Side-chain replacements in a minibinder against a PucR helix-turn-helix protein

The target was a PucR C-terminal helix-turn-helix domain-containing protein from Actinomycetes: MRLTSRCPHGATSFEDLGVIRVLDTGDGGAKLRRFVRDWLGPLLDYDTHNRSHLVRTLSHHLDCGGNYDHTAAALVIHRSTLRYRLQRIREISGLDLAEAGNRLNLHVATRAWRILDGPQGRT

The starting design was an 86-residue minibinder: HISRKFLRYAERQAKAAYRMAREILERRRRRREQGGEEGEEEEEEEEELLDILLLILDHLLELFDEAGEDSEEIREIREFFRKVLA

Computed backbone of the complex, before any changes:
């Protein structure tokens, strides 16, 4: 587990919080793909290695505004399973989900991840 | 724990997102009024961008509420956001 390898997000320079800049798609989506990897890379790697669904879980949790009951229902899992997965997400990413900047960037990243994976990543 | 430097940056991002969202909506309105055929790929791309811009505005408006930021421009953006979601 590489808790210390994540991109420094909230501690970077003022200009590095440029979420609007990555929405400029004139580069074939290169900046957007880089943004997704920077914010979700550790979780995506974990999911691939372990055949797990932490990124999908995070995506639904953010879409539901952090509501545990709505998220658990959307994923068709028990609340205890959701709580465990969210704990793993925090541990693997090393990110504080109570921090508003992190929630913004993760929400954008998970939405972009859905777009970049195309129809195969959606059900 | 929201720094003043970060808050000023967040305000600039909100203004940029607001401007971009308004431009997309205006282009959508003009296409509908002209009644012309529009490329499905271009419309889908703009709708995906609009969704992300509105998601960004939602987060930033919540941040401004938590920080107690209330300016004429923030009120304008909040009113726009409510109208789009209505």
């Amino acid at each position: 587990m590489r808790l210390t390898s994540r991109c420094p997000h909230g501690a970077t320079s003022f200009e590095d919080l440029g979420v609007i800049r990555v929405l400029d798609t004139g580069d074939g989506g290169a900046k957007l793909r880089r943004f997704v990897r920077d914010w979700l890379g550790p979780l995506l790697d974990y999911d691939t290695h372990n055949r797990s669904h932490l990124v999908r879980t995070l995506s639904h949790h953010l879409d539901c505004g952090g509501n545990y009951d709505h998220t658990a229902a959307a994923l068709v899992i028990h609340r205890s399973t959701l709580r465990y997965r969210l704990q793993r997400i925090r541990e693997i990413s090393g990110l504080d989900l109570a921090e508003a900047g992190n929630r913004l960037n993760l929400h954008v990243a998970t939405r972009a991840w859905r777009i970049l994976d195309g129809p195969q990543g959606r059900t | 724990h929201i720094s003043r430097k970060f808050l000023r940056y967040a305000e600039r991002q909100a203004k940029a997102a607001y401007r971009m969202a308004r431009e997309i909506l205006e282009r959508r309105r003009r296409r509908r009024e002209q009644g012309g055929e529009e490329g499905e790929e271009e419309e889908e791309e703009e709708e995906e961008l609009l969704d992300i811009l509105l998601l960004i505005l939602d987060h930033l408006l919540e941040l401004f509420d938590e920080a107690g930021e209330d300016s004429e421009e923030i009120r304008e953006i909040r009113e726009f956001f409510r109208k789009v979601l209505a």

The site was mostly helical, with nonpolar target residues such as F14, I20, L23, L104 and I115 alongside the more polar H107 and R111. The binder met it with helices 1 and 2. Every structure here was predicted, and every binding outcome was inferred from those structures rather than measured. Each design was made from the running best, initially the starting sequence, and all replacements were in the binder.

The bottom line on L49→F/H59→Q was much poorer predicted binding. In binder helix 2, L49 had rested on target L23, while H59 had lain against target L104 and hydrogen-bonded to target H107. The variant could not be placed reliably on the target, and the effect of the bulkier phenylalanine could not be separated from the loss of the histidine ring.

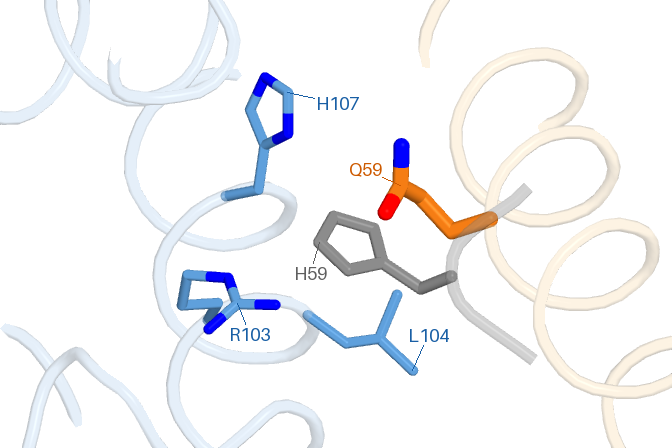
Binder H59→Q near target R103, L104 and H107, with the old side chain gray, the new one orange and target residues blue. Each close-up shows one of several predicted models, with close polar atoms joined by dashes; the text counts only contacts that most of the models share.

For the L55→N variant, binding was expected to be far weaker than the running best's. This helix 2 leucine had sat against target H107, V108 and R111, and with asparagine no dependable binding arrangement emerged. A polar amide probably paid too much to shed its water beside target V108.

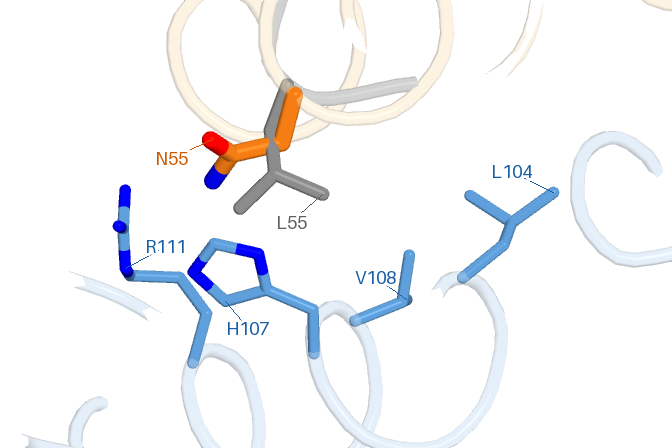
Binder L55→N, overlaid on the earlier pose, with target L104, H107, V108 and R111.

Judged against the running best, the Y9→A variant's predicted hold was far firmer. The helix 1 tyrosine had touched target F14 and E15 and hydrogen-bonded to the backbone of target G18. Alanine gave up that bond but kept the packing, which suggested that the large ring had kept the helix from settling comfortably. This became the running best.

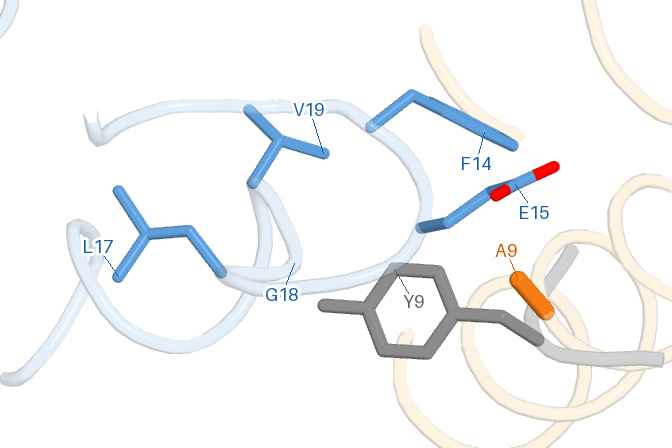
Binder Y9→A beside target F14, E15 and G18.

Once D51→N was introduced, the modelled interaction weakened. The helix 2 aspartate had formed a salt bridge with target R111, whereas asparagine found no lasting partner. Since these side chains are nearly the same size, the missing charge was the likely cause.

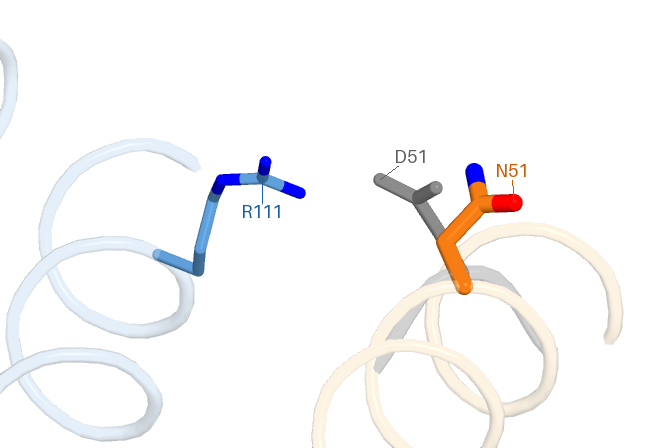
Binder D51→N with target R111.

According to the prediction, Q13→M bound about as well as the running best. Glutamine on helix 1 had contacted target I20, and methionine reached target V19 too, but binder I56 lost touch with those same residues. The gain and loss may have cancelled, and the replacement was not kept.

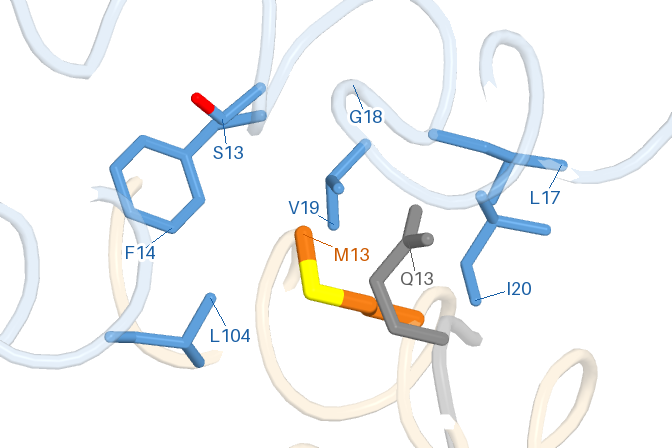
Binder Q13→M among target F14, L17, V19, I20 and L104.

With L55→H/L60→M, binding was predicted to be much poorer. On helix 2, binder L55 had met target H107, V108 and R111, and binder L60 had met target F14 and L104. No trustworthy complex resulted. Polarity at position 55 would fit the asparagine result, although the methionine could also have contributed.

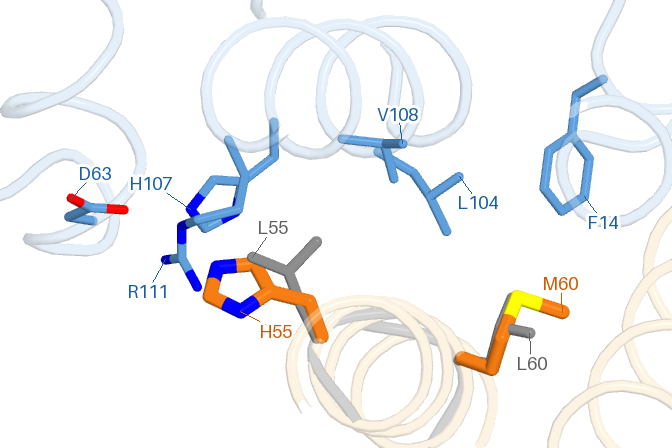
Binder L55→H/L60→M, overlaid on the earlier pose, with target F14, L104, H107, V108 and R111.

The upshot of Q13→M/I52→L was improved predicted binding. Where glutamine had touched only target I20, binder M13 now nestled among target F14, L17, V19, I20 and L104. On helix 2, the leucine at 52 kept isoleucine's contact with target L23 but not I115, and binder E48 gained a salt bridge to target R122. Methionine alone had made little difference, so the leucine apparently mattered, by itself or by letting M13 seat more deeply. The pair was carried forward.

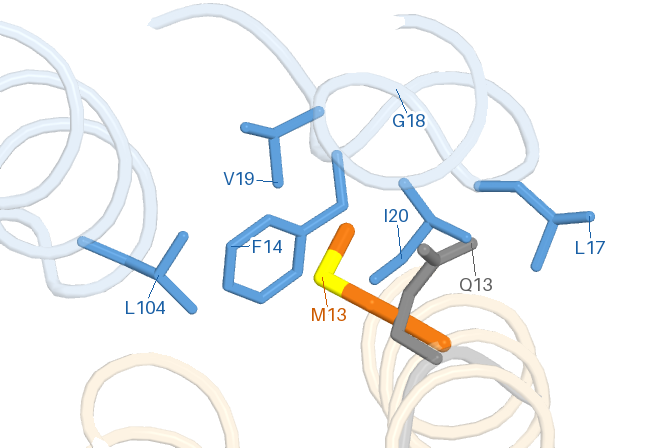
Binder Q13→M with target F14, L17, V19, I20 and L104.

For H59→E, the expectation was far weaker binding than the running best's. The histidine had fitted against target R103, L104 and H107, hydrogen-bonding to the last. Glutamate left the binder without a credible placement despite the nearby arginine, so a negative charge seemed no substitute for the ring's packing and bonding geometry.

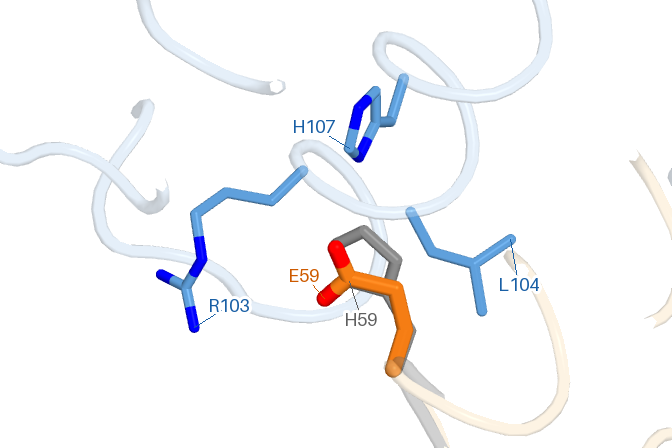
Binder H59→E, overlaid on the earlier pose, with target R103, L104 and H107.

Compared with the running best, L52→D had a much looser computed hold. Leucine had covered target L23, and the aspartate variant had no well-defined position on the target. Burying a short, charged side chain against a greasy surface was probably too costly.

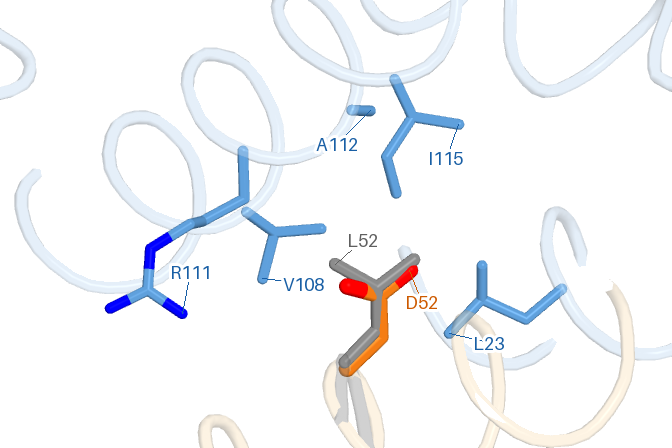
Binder L52→D, overlaid on the earlier pose, with target L23, R111, A112 and I115.

Once R12→L was made, the predicted interaction weakened sharply. This helix 1 arginine had paired with target D16, while leucine made no persistent contact. Binder M13 and L60 also came away from target L104, hinting that the salt bridge had helped position the nonpolar core.

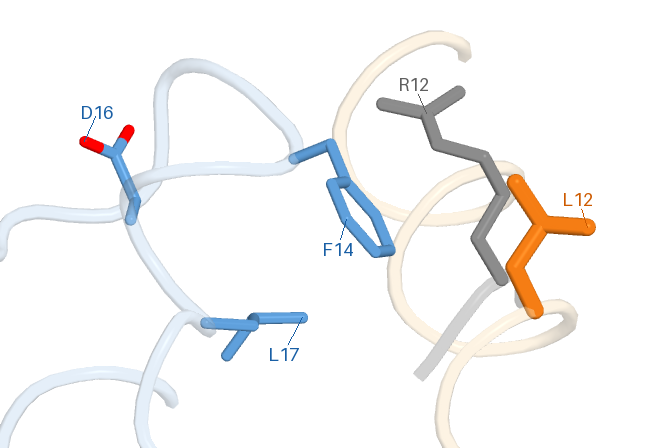
Binder R12→L near target F14, D16 and L17.

The prediction had L49→F/L63→E binding far worse than the running best. On helix 2, phenylalanine leaned on target L23 as leucine had, and position 63 went from grazing target A100 to grazing target A100 and R103. These small contact changes did not explain the drop.

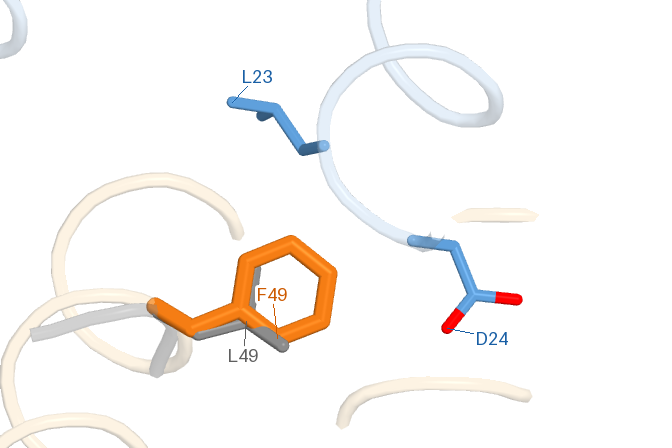
Binder L49→F beside target L23 and D24.

With M20→V, binding was expected to be poorer. The helix 1 methionine had reached target L23 and D24, which valine was apparently too short to do. The binder shifted: its L49 traded target L23 for V22 and T25, its M13 left target L104, and its E48 lost the bridge to target R122.

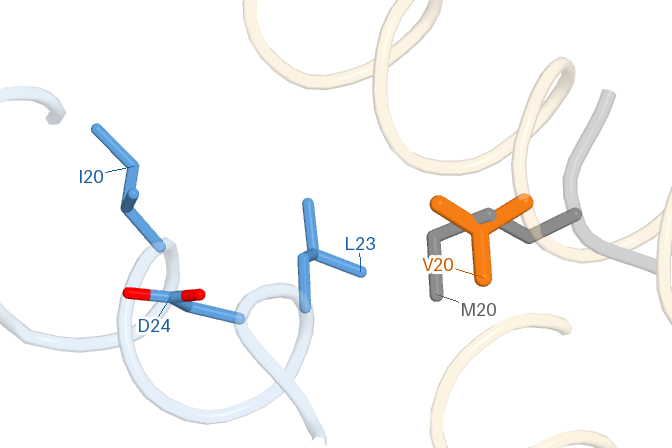
Binder M20→V with target I20, L23 and D24.

The bottom line on A17→Q/L49→I was far poorer computed binding. Binder A17 on helix 1 had just brushed target I20, and binder L49 had contacted target L23. The variant's placement was too uncertain to read. Glutamine may have crowded the interface, or the branched isoleucine may have fitted badly, but neither was tried alone.

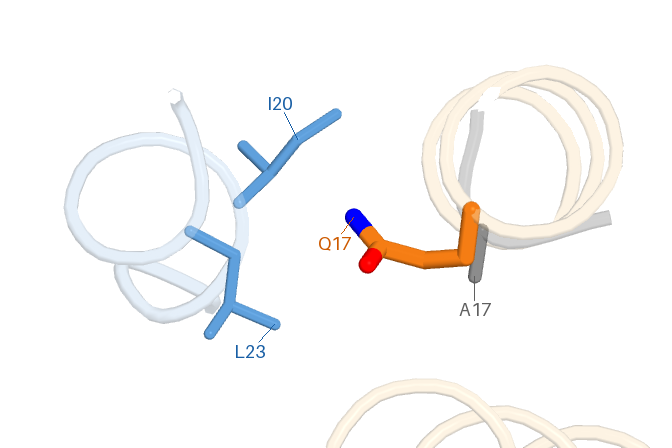
Binder A17→Q near target I20 and L23.

For F6→L/H59→S, binding was expected to be much weaker than the running best's. Binder F6 on helix 1 had lain against target F14 and G101, and binder H59 against target R103, L104 and H107. With these rings removed, no convincing complex formed in the model. That matched the other losses of H59, although the share due to F6→L stayed unknown.

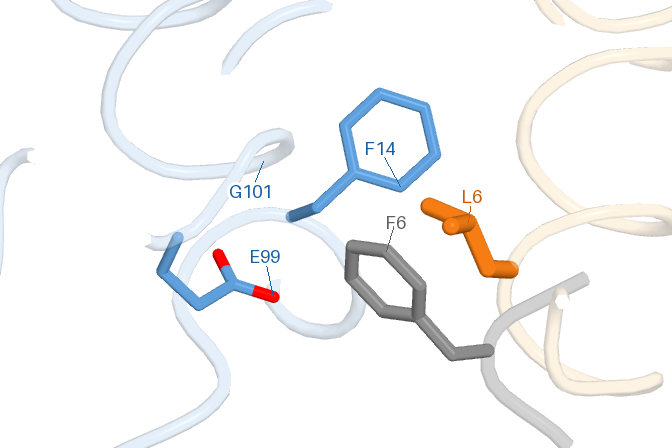
Binder F6→L with target F14, E99 and G101.

Judged against the running best, M13→W/I56→Y had a far looser predicted hold. Binder M13 had occupied the patch around target F14, I20 and L104, and I56 on binder helix 2 had met target V19, I20 and V108. The variant found no reliable fit, plausibly because one or both aromatics overfilled a snug space.

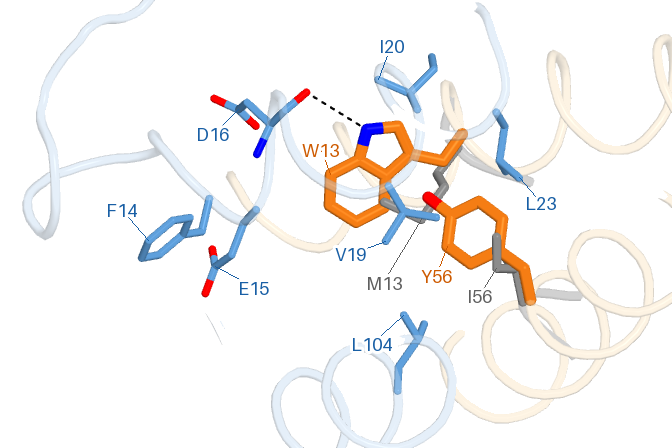
Binder M13→W/I56→Y among target F14, V19, I20, L23 and L104.

Once L53→W was introduced, the modelled interaction weakened. The helix 2 leucine had only skimmed target I20 and L23, whereas tryptophan pressed on them and on target D24. However, binder M20 lost target L23 and binder E48 lost its bridge to target R122, so the added bulk may have displaced more useful contacts.

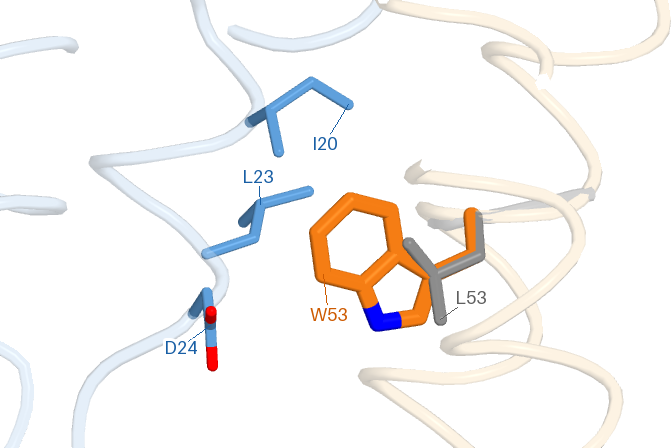
Binder L53→W beside target I20, L23 and D24.

According to the prediction, L55→V bound better than the running best. Valine stayed on target H107 and R111 but no longer reached V108. Binder D51 regained its salt bridge with target R111 and binder A16 picked up target L17, while binder F6 lost target G101. A smaller but still nonpolar side chain perhaps let the helices settle more favorably. This replacement was kept.

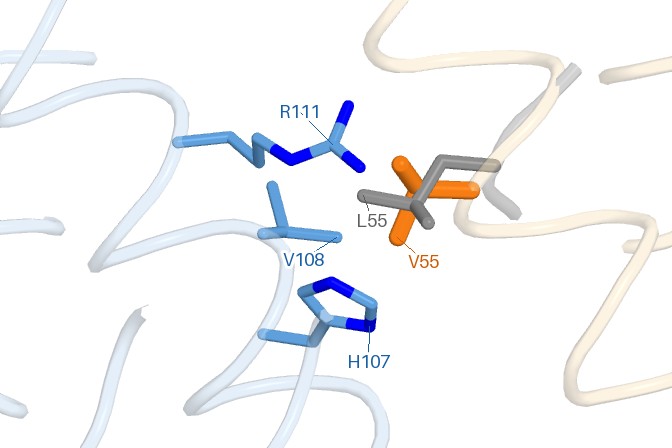
Binder L55→V with target H107, V108 and R111.

With A10→S/E48→I, binding was predicted to be comparable. On helix 1, serine touched target F14 more lightly than alanine had, and on helix 2, isoleucine met target I115 just as glutamate had. Binder L52 exchanged target I115 for L32 and A112. The positions looked tolerant, unless opposing effects had cancelled, and the running best stood.

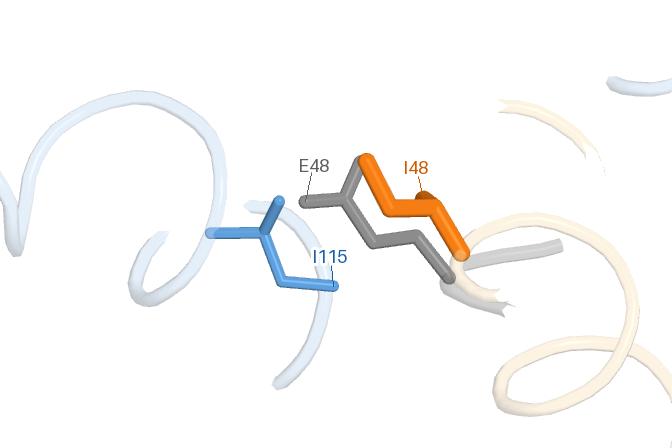
Binder E48→I next to target I115.

The upshot of L53→V was essentially unchanged predicted binding. Leucine's glancing contact with target I20 and L23 became a glancing contact with L23 alone, and binder L52 gained target A112. Trimming such a marginal side chain presumably cost little. It was not carried forward.

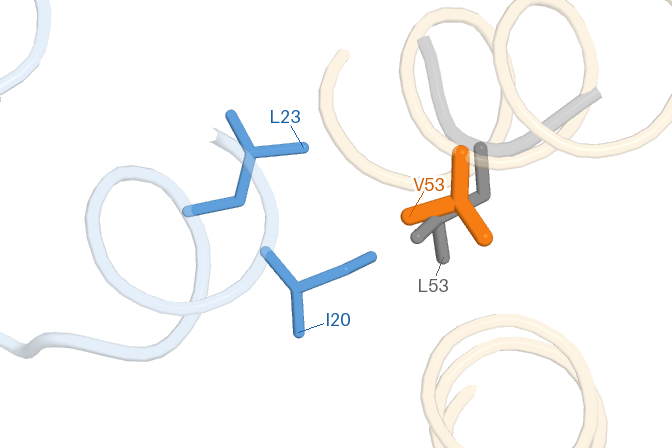
Binder L53→V near target I20 and L23.

The best design overall carried Y9→A/Q13→M/I52→L/L55→V, had a confidently modelled interface, and was predicted to bind far better than the start: HISRKFLRAAERMAKAAYRMAREILERRRRRREQGGEEGEEEEEEEEELLDLLLVILDHLLELFDEAGEDSEEIREIREFFRKVLA

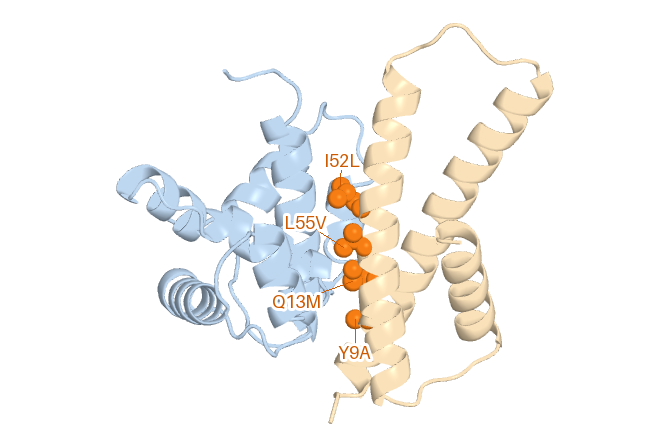
The whole final complex, with the target pale blue, the binder pale orange and the side chains that differ from the start as orange spheres.

For this target, the predictions favored a close-fitting nonpolar face without excess bulk. On binder helix 1, that meant F6, a small A9 and A10 around target F14, a flexible M13 reaching target L17, I20 and L104, and a long M20 extending to target D24. On binder helix 2, it meant L49 and L52 on target L23, a compact V55 against target H107 and R111, and I56 and L60 on target L104.

The favored polar residues on the binder were H59 for its packing and hydrogen bond with target H107, an acidic D51 for target R111, and R12, although its bridge to target D16 was not a steady contact in the final model. Binder positions 10 and 48 appeared more forgiving, and 53 accepted valine but not tryptophan. The predictions argued against polar side chains at binder 52 or 55, shortening M20, replacing R12, D51 or H59, and adding large aromatics, though the evidence on aromatics at 13, 49 and 56 came only from paired replacements.